# A minibinder on the β-strands of a Paracoccaceae Tat signal domain protein

The surface this binder covers is made mostly of β-strands, with exposed leucine and phenylalanine side chains and several acidic residues nearby. It belongs to a Tat pathway signal sequence domain protein from Paracoccaceae.

Target sequence: MISFKPVAAALLCAVFSATTAATEEQFAHISLNSTEPQAEACRLVLTAKAPEDIKSLVVETVLFDRSDRVMLLTLFDFAALPAGKLRVRQFDIPNTRCGDVSRVLFNGIDSCEGPGCDAPLRATSAVADLEVLG

Starting binder, 63 residues: MKKVSVKLGGDRLVLFVNDEDPDDDDVDVFIQLLKKGSNDFDVVRVRMSREDAEKLMEAFAKL

The two are predicted to dock like this:
């Protein structure tokens, strides 16, 4: 009849139960929502959402044509992205038919300010036949 | 790819050079005016010789 005090076992269980809090993702998420033909341009309609405040985000962006050649190197300015709020950003790509674009690559961060800048970027596309990578 | 930019107050004038094909005598140069706080998106593509693109990049870098 020696030491029926399992207090140490309960403490060990409590110590290891903290591992579940890290699974919800903290991505800055940019998604191509749609394209809209304009008279002399293709409008790319993107959504962006940051997990924490981003005061300024500028992304090196590459567009590819249907032959997978680089057709544009540019900066996309997403401006401020308040924490947890979905924002719409539009970019009218001049002298471009929307059907000419096969892929958009977010190639790197040109500049980023604010605590949300530590989050990795996730890029997706809701537009068939137009891939978005990043 | 090579990039250089010049600040114009709160705006930036940005130059990209696509020089990935060494056998091509000419390169694509993309010139963008990035306006702070604006939805405007201004970019032009200019095709020029590698030598001219390098001179342009050097001139921008000195501003």

The binder lays its own sheet against the target strand from Met71 to Asp77, using Val14, Phe16, Phe30, Gln32, Leu34 and Val43. Binder Lys3 and Arg12 form salt bridges, while Met1 and Phe41 reach the target from loops. Structures and outcomes alike are computed rather than measured, with each change judged from its predicted interface.

Every substitution is in the binder. Each variant is built on and compared with the best design so far, called the reference.

## 1. Positions 3, 16, 18 and 30

With alanine in place of Lys3, valine in place of Phe16, glycine in place of Asn18 and tyrosine in place of Phe30, the variant ranks far worse. It cannot be placed reliably on the target. Losing the Lys3 salt bridges to target Glu60 and Asp110, along with the Phe16 ring, is a plausible cause, but the substitutions cannot be separated.

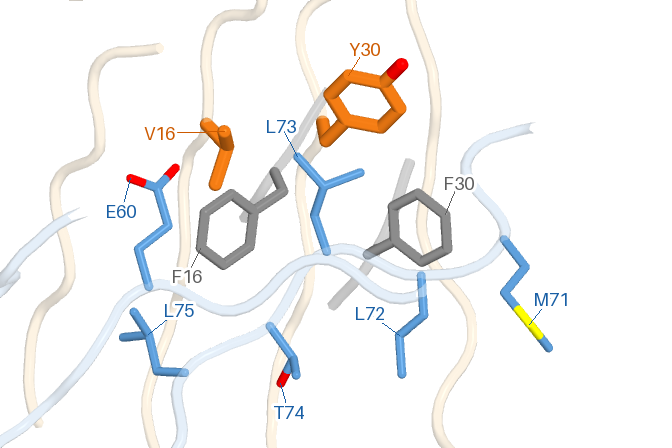
Valine in place of Phe16 and tyrosine in place of Phe30 near target Glu60 and Met71 to Leu75, with old side chains gray, new ones orange and target residues blue. In every panel, a dashed line is a polar contact in that particular model; the discussion ignores those that don't recur across predictions.

## 2. Positions 34 and 41

Methionine in place of Leu34 and isoleucine in place of Phe41 improve predicted binding. Leu34 met only target Leu75, whereas the longer, flexible methionine also reaches target Val58 and Asp77. Ile41 keeps the contacts with target Thr74, Phe76, Phe91, Asp92 and Pro94, giving up Ile93. Either substitution could supply the gain, and both enter the reference.

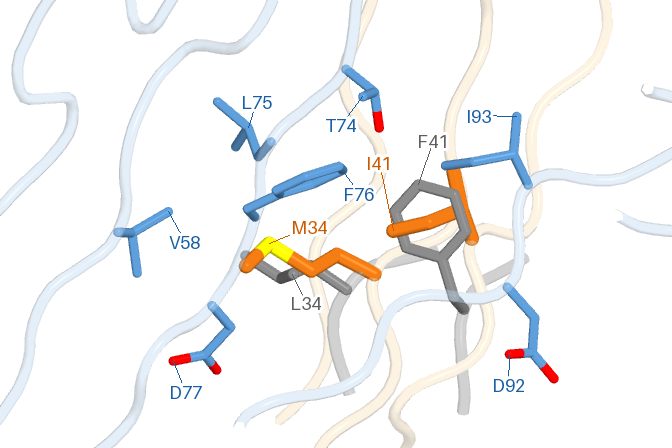
Isoleucine in place of Phe41 and methionine in place of Leu34, with target Val58, Leu75, Phe76, Asp77 and Ile93.

## 3. Positions 1 and 39

The variant with phenylalanine in place of Met1 and glycine in place of Asn39 is superior by the score. The ring retains target Leu73 and adds target Glu60 and Asn107. Gly39 only grazes the target, as asparagine did, but the nearby Gly37 backbone now hydrogen-bonds to target Asp77, which Met34 releases. Broader packing and a more pliable loop may both help. This becomes the reference.

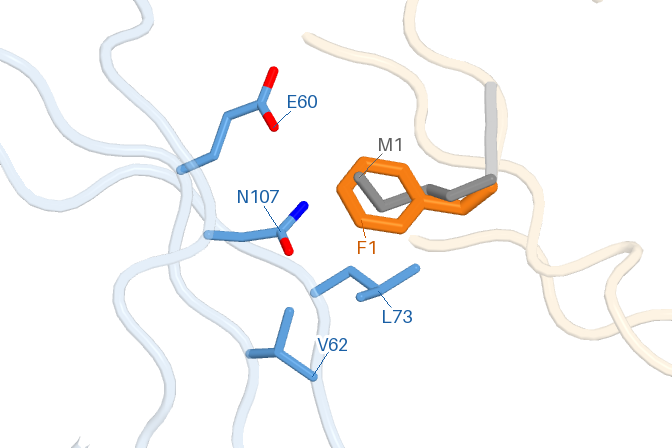
Phenylalanine in place of Met1, among target Glu60, Val62, Leu73 and Asn107.

## 4. Positions 20 and 22

Aspartate in place of both Glu20 and Pro22 leaves predicted binding essentially unchanged. Neither loop position has a lasting contact with the target before or after, which probably explains the tolerance. The reference stays.

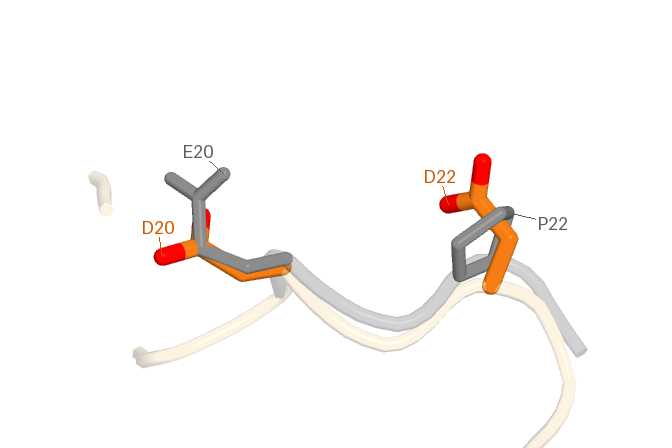
Aspartate in place of Glu20 and Pro22, with no target residue near enough to draw.

## 5. Positions 37 and 39

Isoleucine in place of Gly37 and methionine in place of Gly39 make the design rank worse. The backbone hydrogen bond to target Asp77 disappears, and Met39 merely brushes target Gln90 and Phe91. Binder Asp40 also comes close to the like charge of target Asp92. A β-branched residue may disfavor the loop shape that Gly37 allows.

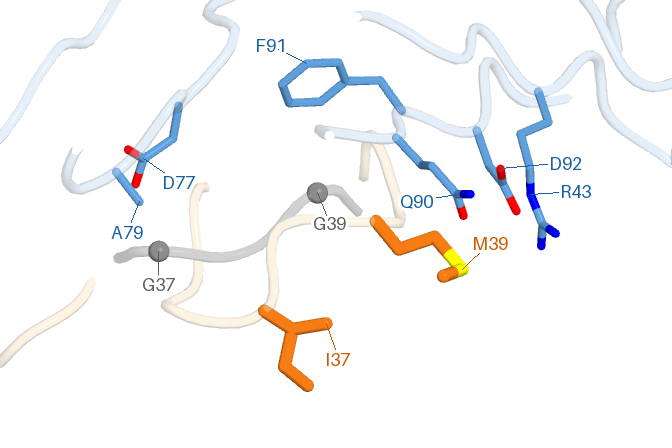
Methionine in place of Gly39 and isoleucine in place of Gly37, near target Asp77, Gln90, Phe91 and Asp92.

## 6. Positions 3 and 39

With arginine in place of Lys3 and glutamate in place of Gly39, the variant ranks about level with the reference. Arginine preserves the salt bridges to target Glu60 and Asp110. Glu39 lies along target Arg89 to Phe91 and hydrogen-bonds to the Gln90 backbone. The added contacts bring no net gain, and neither substitution is kept.

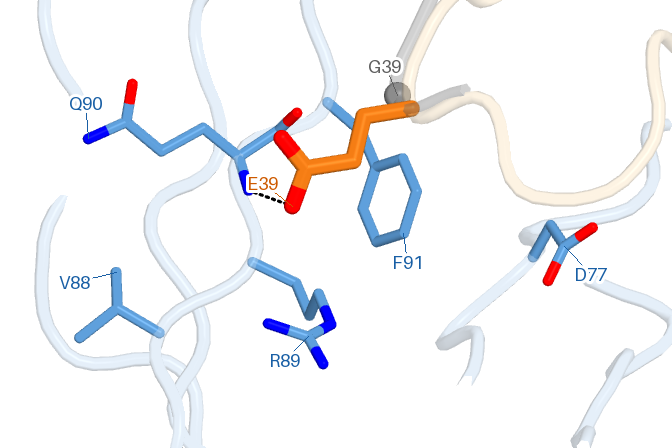
Glutamate in place of Gly39, beside target Arg89, Gln90 and Phe91.

## 7. Positions 3 and 30

Tryptophan in place of Lys3 and leucine in place of Phe30 sharply reduce predicted binding. Trp3 rests against target Glu60 and Leu73 but cannot form salt bridges. Phe30 covered target Met71, Leu72 and Leu73, while leucine only skims the first two. Binder Phe16 also loses target Thr74 and Leu75, suggesting that the sheet has shifted.

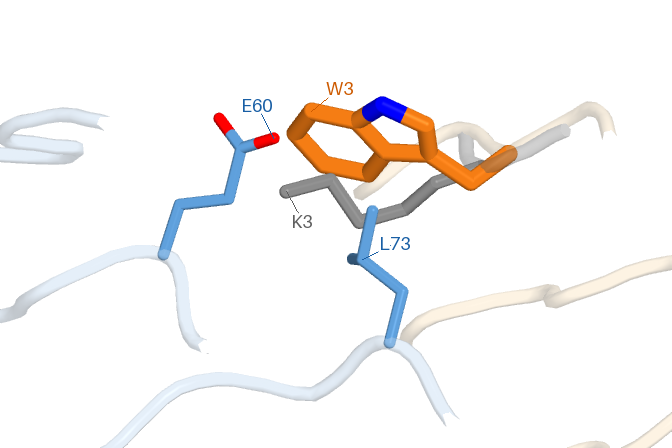
Tryptophan in place of Lys3 near target Glu60 and Leu73, with the old binder superposed on the new pose.

## 8. Positions 12 and 41

A variant carrying tyrosine in place of Arg12 and methionine in place of Ile41 is far inferior by the score. Tyrosine gives up the salt bridge to target Asp110 and finds no stable partner. Met41 keeps target Thr74 and Phe76 and gains Ile93, but loses Phe91, Asp92 and Pro94. The cost could lie at either site.

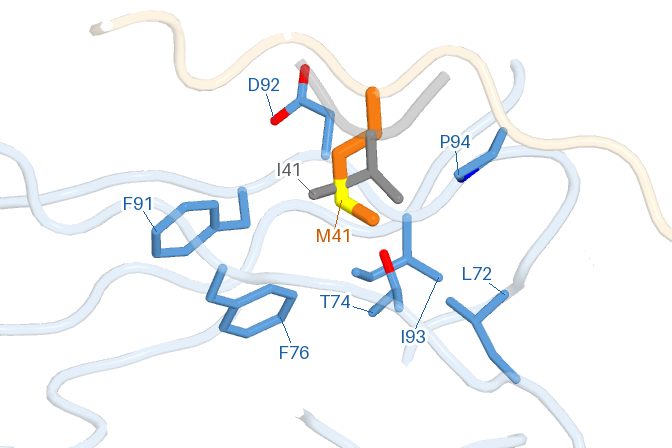
Methionine in place of Ile41, with target Thr74, Phe76 and Phe91 to Pro94.

## 9. Positions 32 and 37

Glutamate in place of Gln32, together with isoleucine in place of Gly37, ranks much worse. Glu32 still hydrogen-bonds to target Thr74 but loses both the packing and the backbone hydrogen bond at target Leu75. Unlike an amide, a carboxylate cannot donate a hydrogen bond. Ile37 again forfeits target Asp77, so both substitutions may contribute.

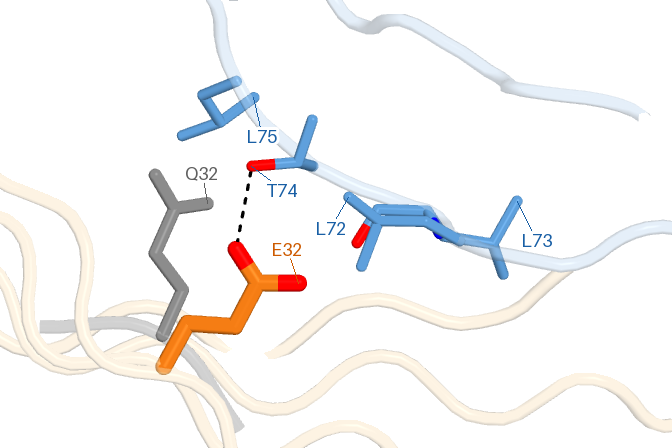
Glutamate in place of Gln32, against target Leu72 to Leu75.

## 10. Positions 3 and 34

With tyrosine in place of Lys3 and serine in place of Met34, predicted binding is about the same. Tyrosine exchanges the salt bridges to target Glu60 and Asp110 for hydrogen bonds, so a neutral donor may suffice. The short serine loses target Val58 and hardly reaches Leu75. Both substitutions may be mild, or their effects may cancel. Neither is carried forward.

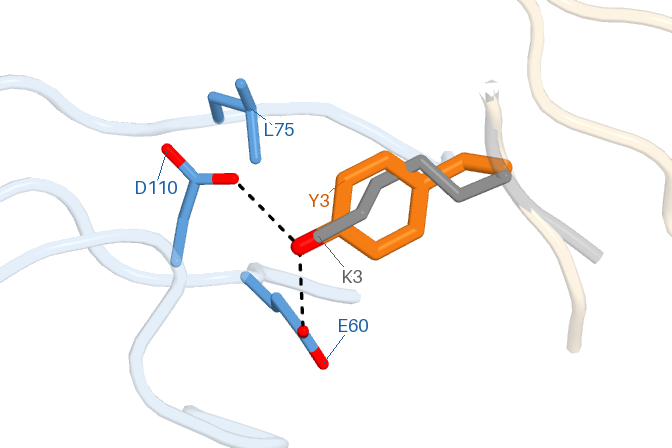
Tyrosine in place of Lys3, with target Glu60, Leu75 and Asp110.

## 11. Positions 30 and 32

Tyrosine in place of Phe30 and phenylalanine in place of Gln32 give a design that is inferior by the score. Tyr30 holds target Leu72 and Leu73 but loses Met71. Phe32 still sits against target Thr74 and Leu75, without hydrogen bonds to either. Filling that space may be a poor replacement for pairing with the strand's polar groups.

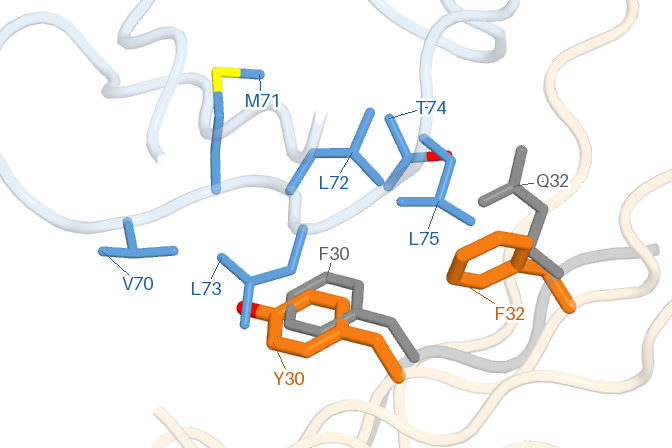
Tyrosine in place of Phe30 and phenylalanine in place of Gln32, along target Val70 to Leu75.

## 12. Positions 14, 30, 38 and 39

This variant puts glutamate in place of Val14, isoleucine in place of Phe30, arginine in place of Ser38 and phenylalanine in place of Gly39, and predicted binding is greatly reduced. The modelled complex is too uncertain to read. The two loop residues had only marginal contacts, so likelier causes are the charge introduced where Val14 met target Leu75 and the missing Phe30 ring.

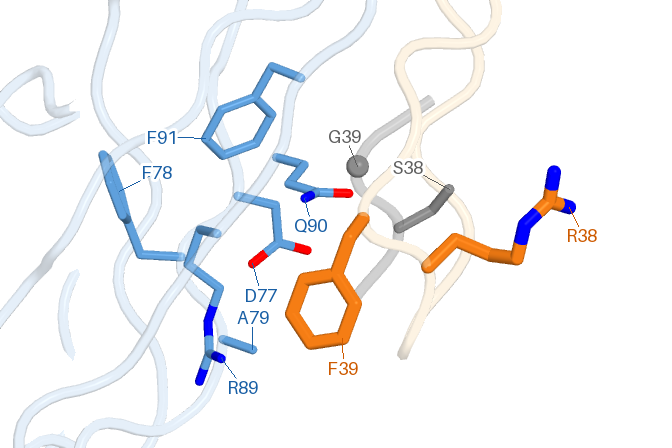
Phenylalanine in place of Gly39 and arginine in place of Ser38, near target Asp77, Gln90 and Phe91.

## 13. Positions 18 and 32

Given methionine in place of Asn18 and tyrosine in place of Gln32, the design ranks far worse. No dependable binding arrangement emerges. Asn18 had only glancing contact with target Val70 and Leu73, so suspicion falls more on the bulky ring that replaces the hydrogen-bonding amide of Gln32.

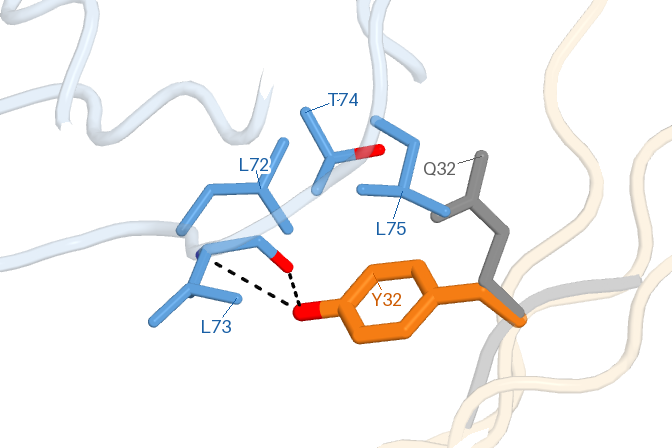
Tyrosine in place of Gln32, beside target Leu72 to Leu75.

## 14. Positions 1, 18, 32 and 34

The combination of glutamine in place of Phe1, isoleucine in place of Asn18, glutamate in place of Gln32 and glycine in place of Met34 is greatly inferior by the score. Its placement is uncertain. It removes side chains that covered target Val58, Leu73 and Leu75 and adds an acid near an already acidic surface, any of which might matter.

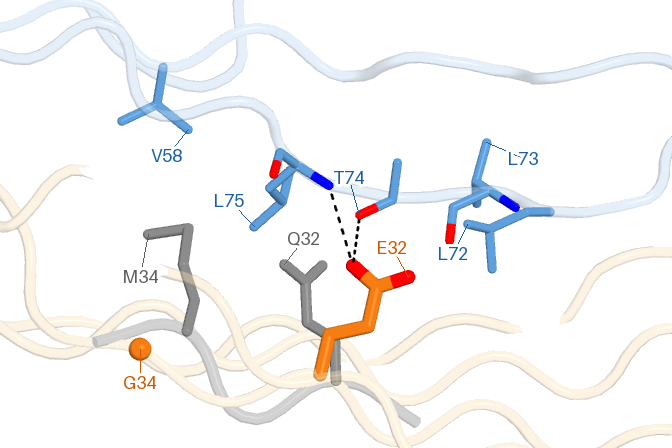
Glutamate in place of Gln32 and glycine in place of Met34, with target Val58, Thr74 and Leu75.

## 15. Positions 12 and 30

With tyrosine in place of Arg12 and valine in place of Phe30, predicted binding is strongly reduced. The new contacts cannot be assigned with confidence. Tyrosine cannot reproduce the salt bridge to target Asp110, and valine is probably too small to span target Met71 to Leu73.

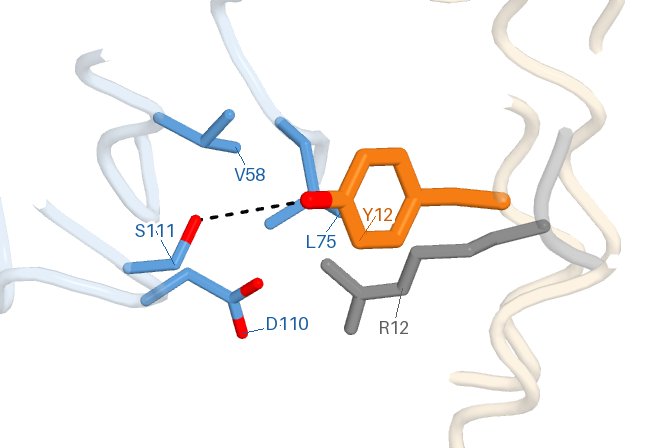
Tyrosine in place of Arg12, near target Val58, Leu75, Asp110 and Ser111.

## 16. Positions 14 and 32

The variant with isoleucine in place of Val14 and histidine in place of Gln32 ranks much worse. Ile14 still meets target Leu75. His32 retains glutamine's packing and its hydrogen bond to target Thr74, but lacks the bond to the target Leu75 backbone. That loss recurs from variants 9 and 11 and may be important, though the contacts hardly explain so large a drop.

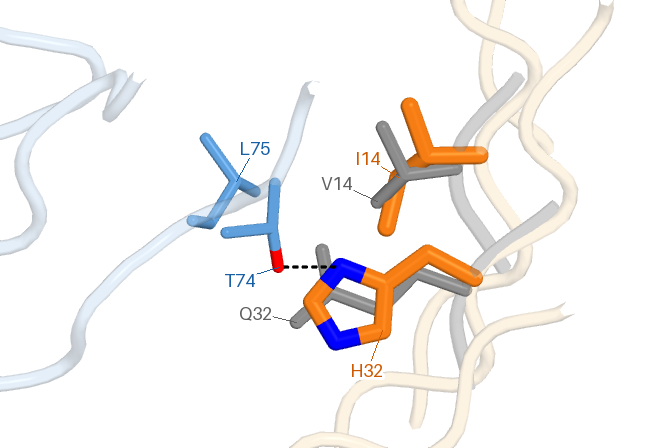
Histidine in place of Gln32 and isoleucine in place of Val14, against target Thr74 and Leu75.

## 17. Positions 3 and 18

Arginine in place of Lys3 and aspartate in place of Asn18 leave the ranking effectively unchanged. Arginine again bridges target Glu60 and Asp110, while Asp18 stays at the fringe of target Val70 and Leu73. Variant 3 remains the reference.

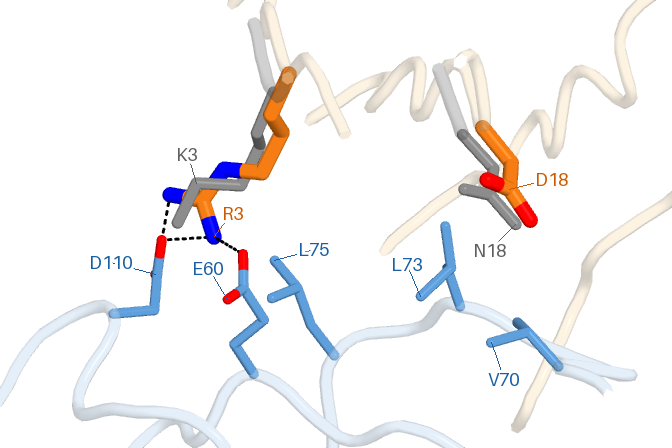
Arginine in place of Lys3 and aspartate in place of Asn18, with target Glu60, Val70, Leu73 and Asp110.

## 18. Positions 16, 20, 34 and 59

With tyrosine in place of Phe16, aspartate in place of Glu20, glutamine in place of Met34 and leucine in place of Ala59, the variant ranks better. Tyr16 keeps a ring on target Leu73 to Leu75 and adds a hydrogen bond to target Glu60, which loses its salt bridge with binder Lys3. Gln34 gives up target Val58, stays on Leu75 and hydrogen-bonds to Asp77.

Binder Asp20, in a loop, and Leu59, in the helix, make no persistent target contact. The new hydrogen bonds are therefore an appealing explanation, though neither is tested alone. All four substitutions are kept.

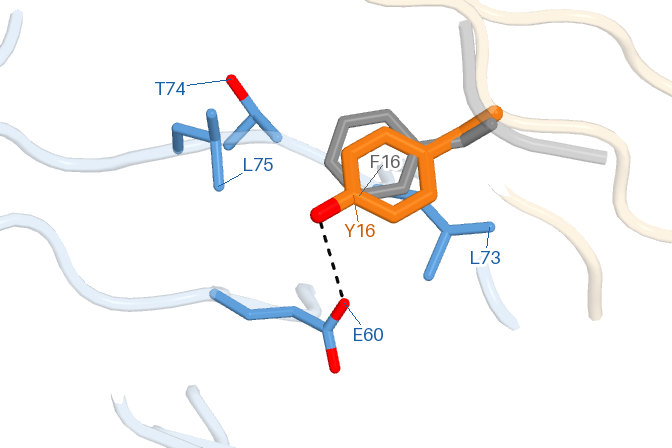
Tyrosine in place of Phe16, with target Glu60, Leu73, Thr74 and Leu75.

## What this target wants from a binder

Variant 18 is the best design overall. It ranks far better than the start and has a confidently predicted interface. It differs from the starting binder at Phe1, Tyr16, Asp20, Gln34, Gly39, Ile41 and Leu59.

Final sequence: FKKVSVKLGGDRLVLYVNDDDPDDDDVDVFIQLQKKGSGDIDVVRVRMSREDAEKLMELFAKL

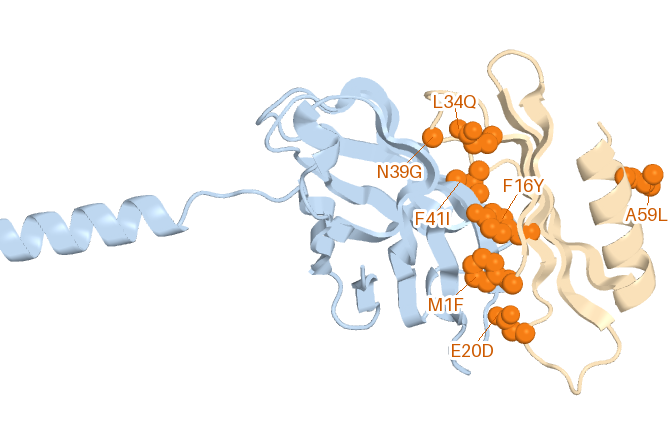
The whole final complex, with the target pale blue, the binder pale orange and side chains that differ from the start as orange spheres.

The predictions favor hydrophobic cover for the target strand from Met71 to Phe76. The binder supplies it through aromatic rings at positions 1, 16 and 30 and branched aliphatic side chains at 14, 41 and 43. Within that cover, they favor glutamine at 32, whose amide bonds to both target Thr74 and the Leu75 backbone.

At the target's acidic residues, the predictions favor positive charges or hydrogen-bond donors. Binder Lys3 and Arg12 pair with target Asp110, binder Tyr16 with target Glu60, and binder Gln34 and the Gly37 backbone with target Asp77. Binder positions 3, 20, 22, 34 and 39 allow some variety.

The predictions argue against replacing Arg12, Val14, Phe30, Gln32 or Gly37 of the binder. Every variant that did so ranks worse, although each also carries other substitutions. The favored designs keep these residues and add packing or polar partners around them.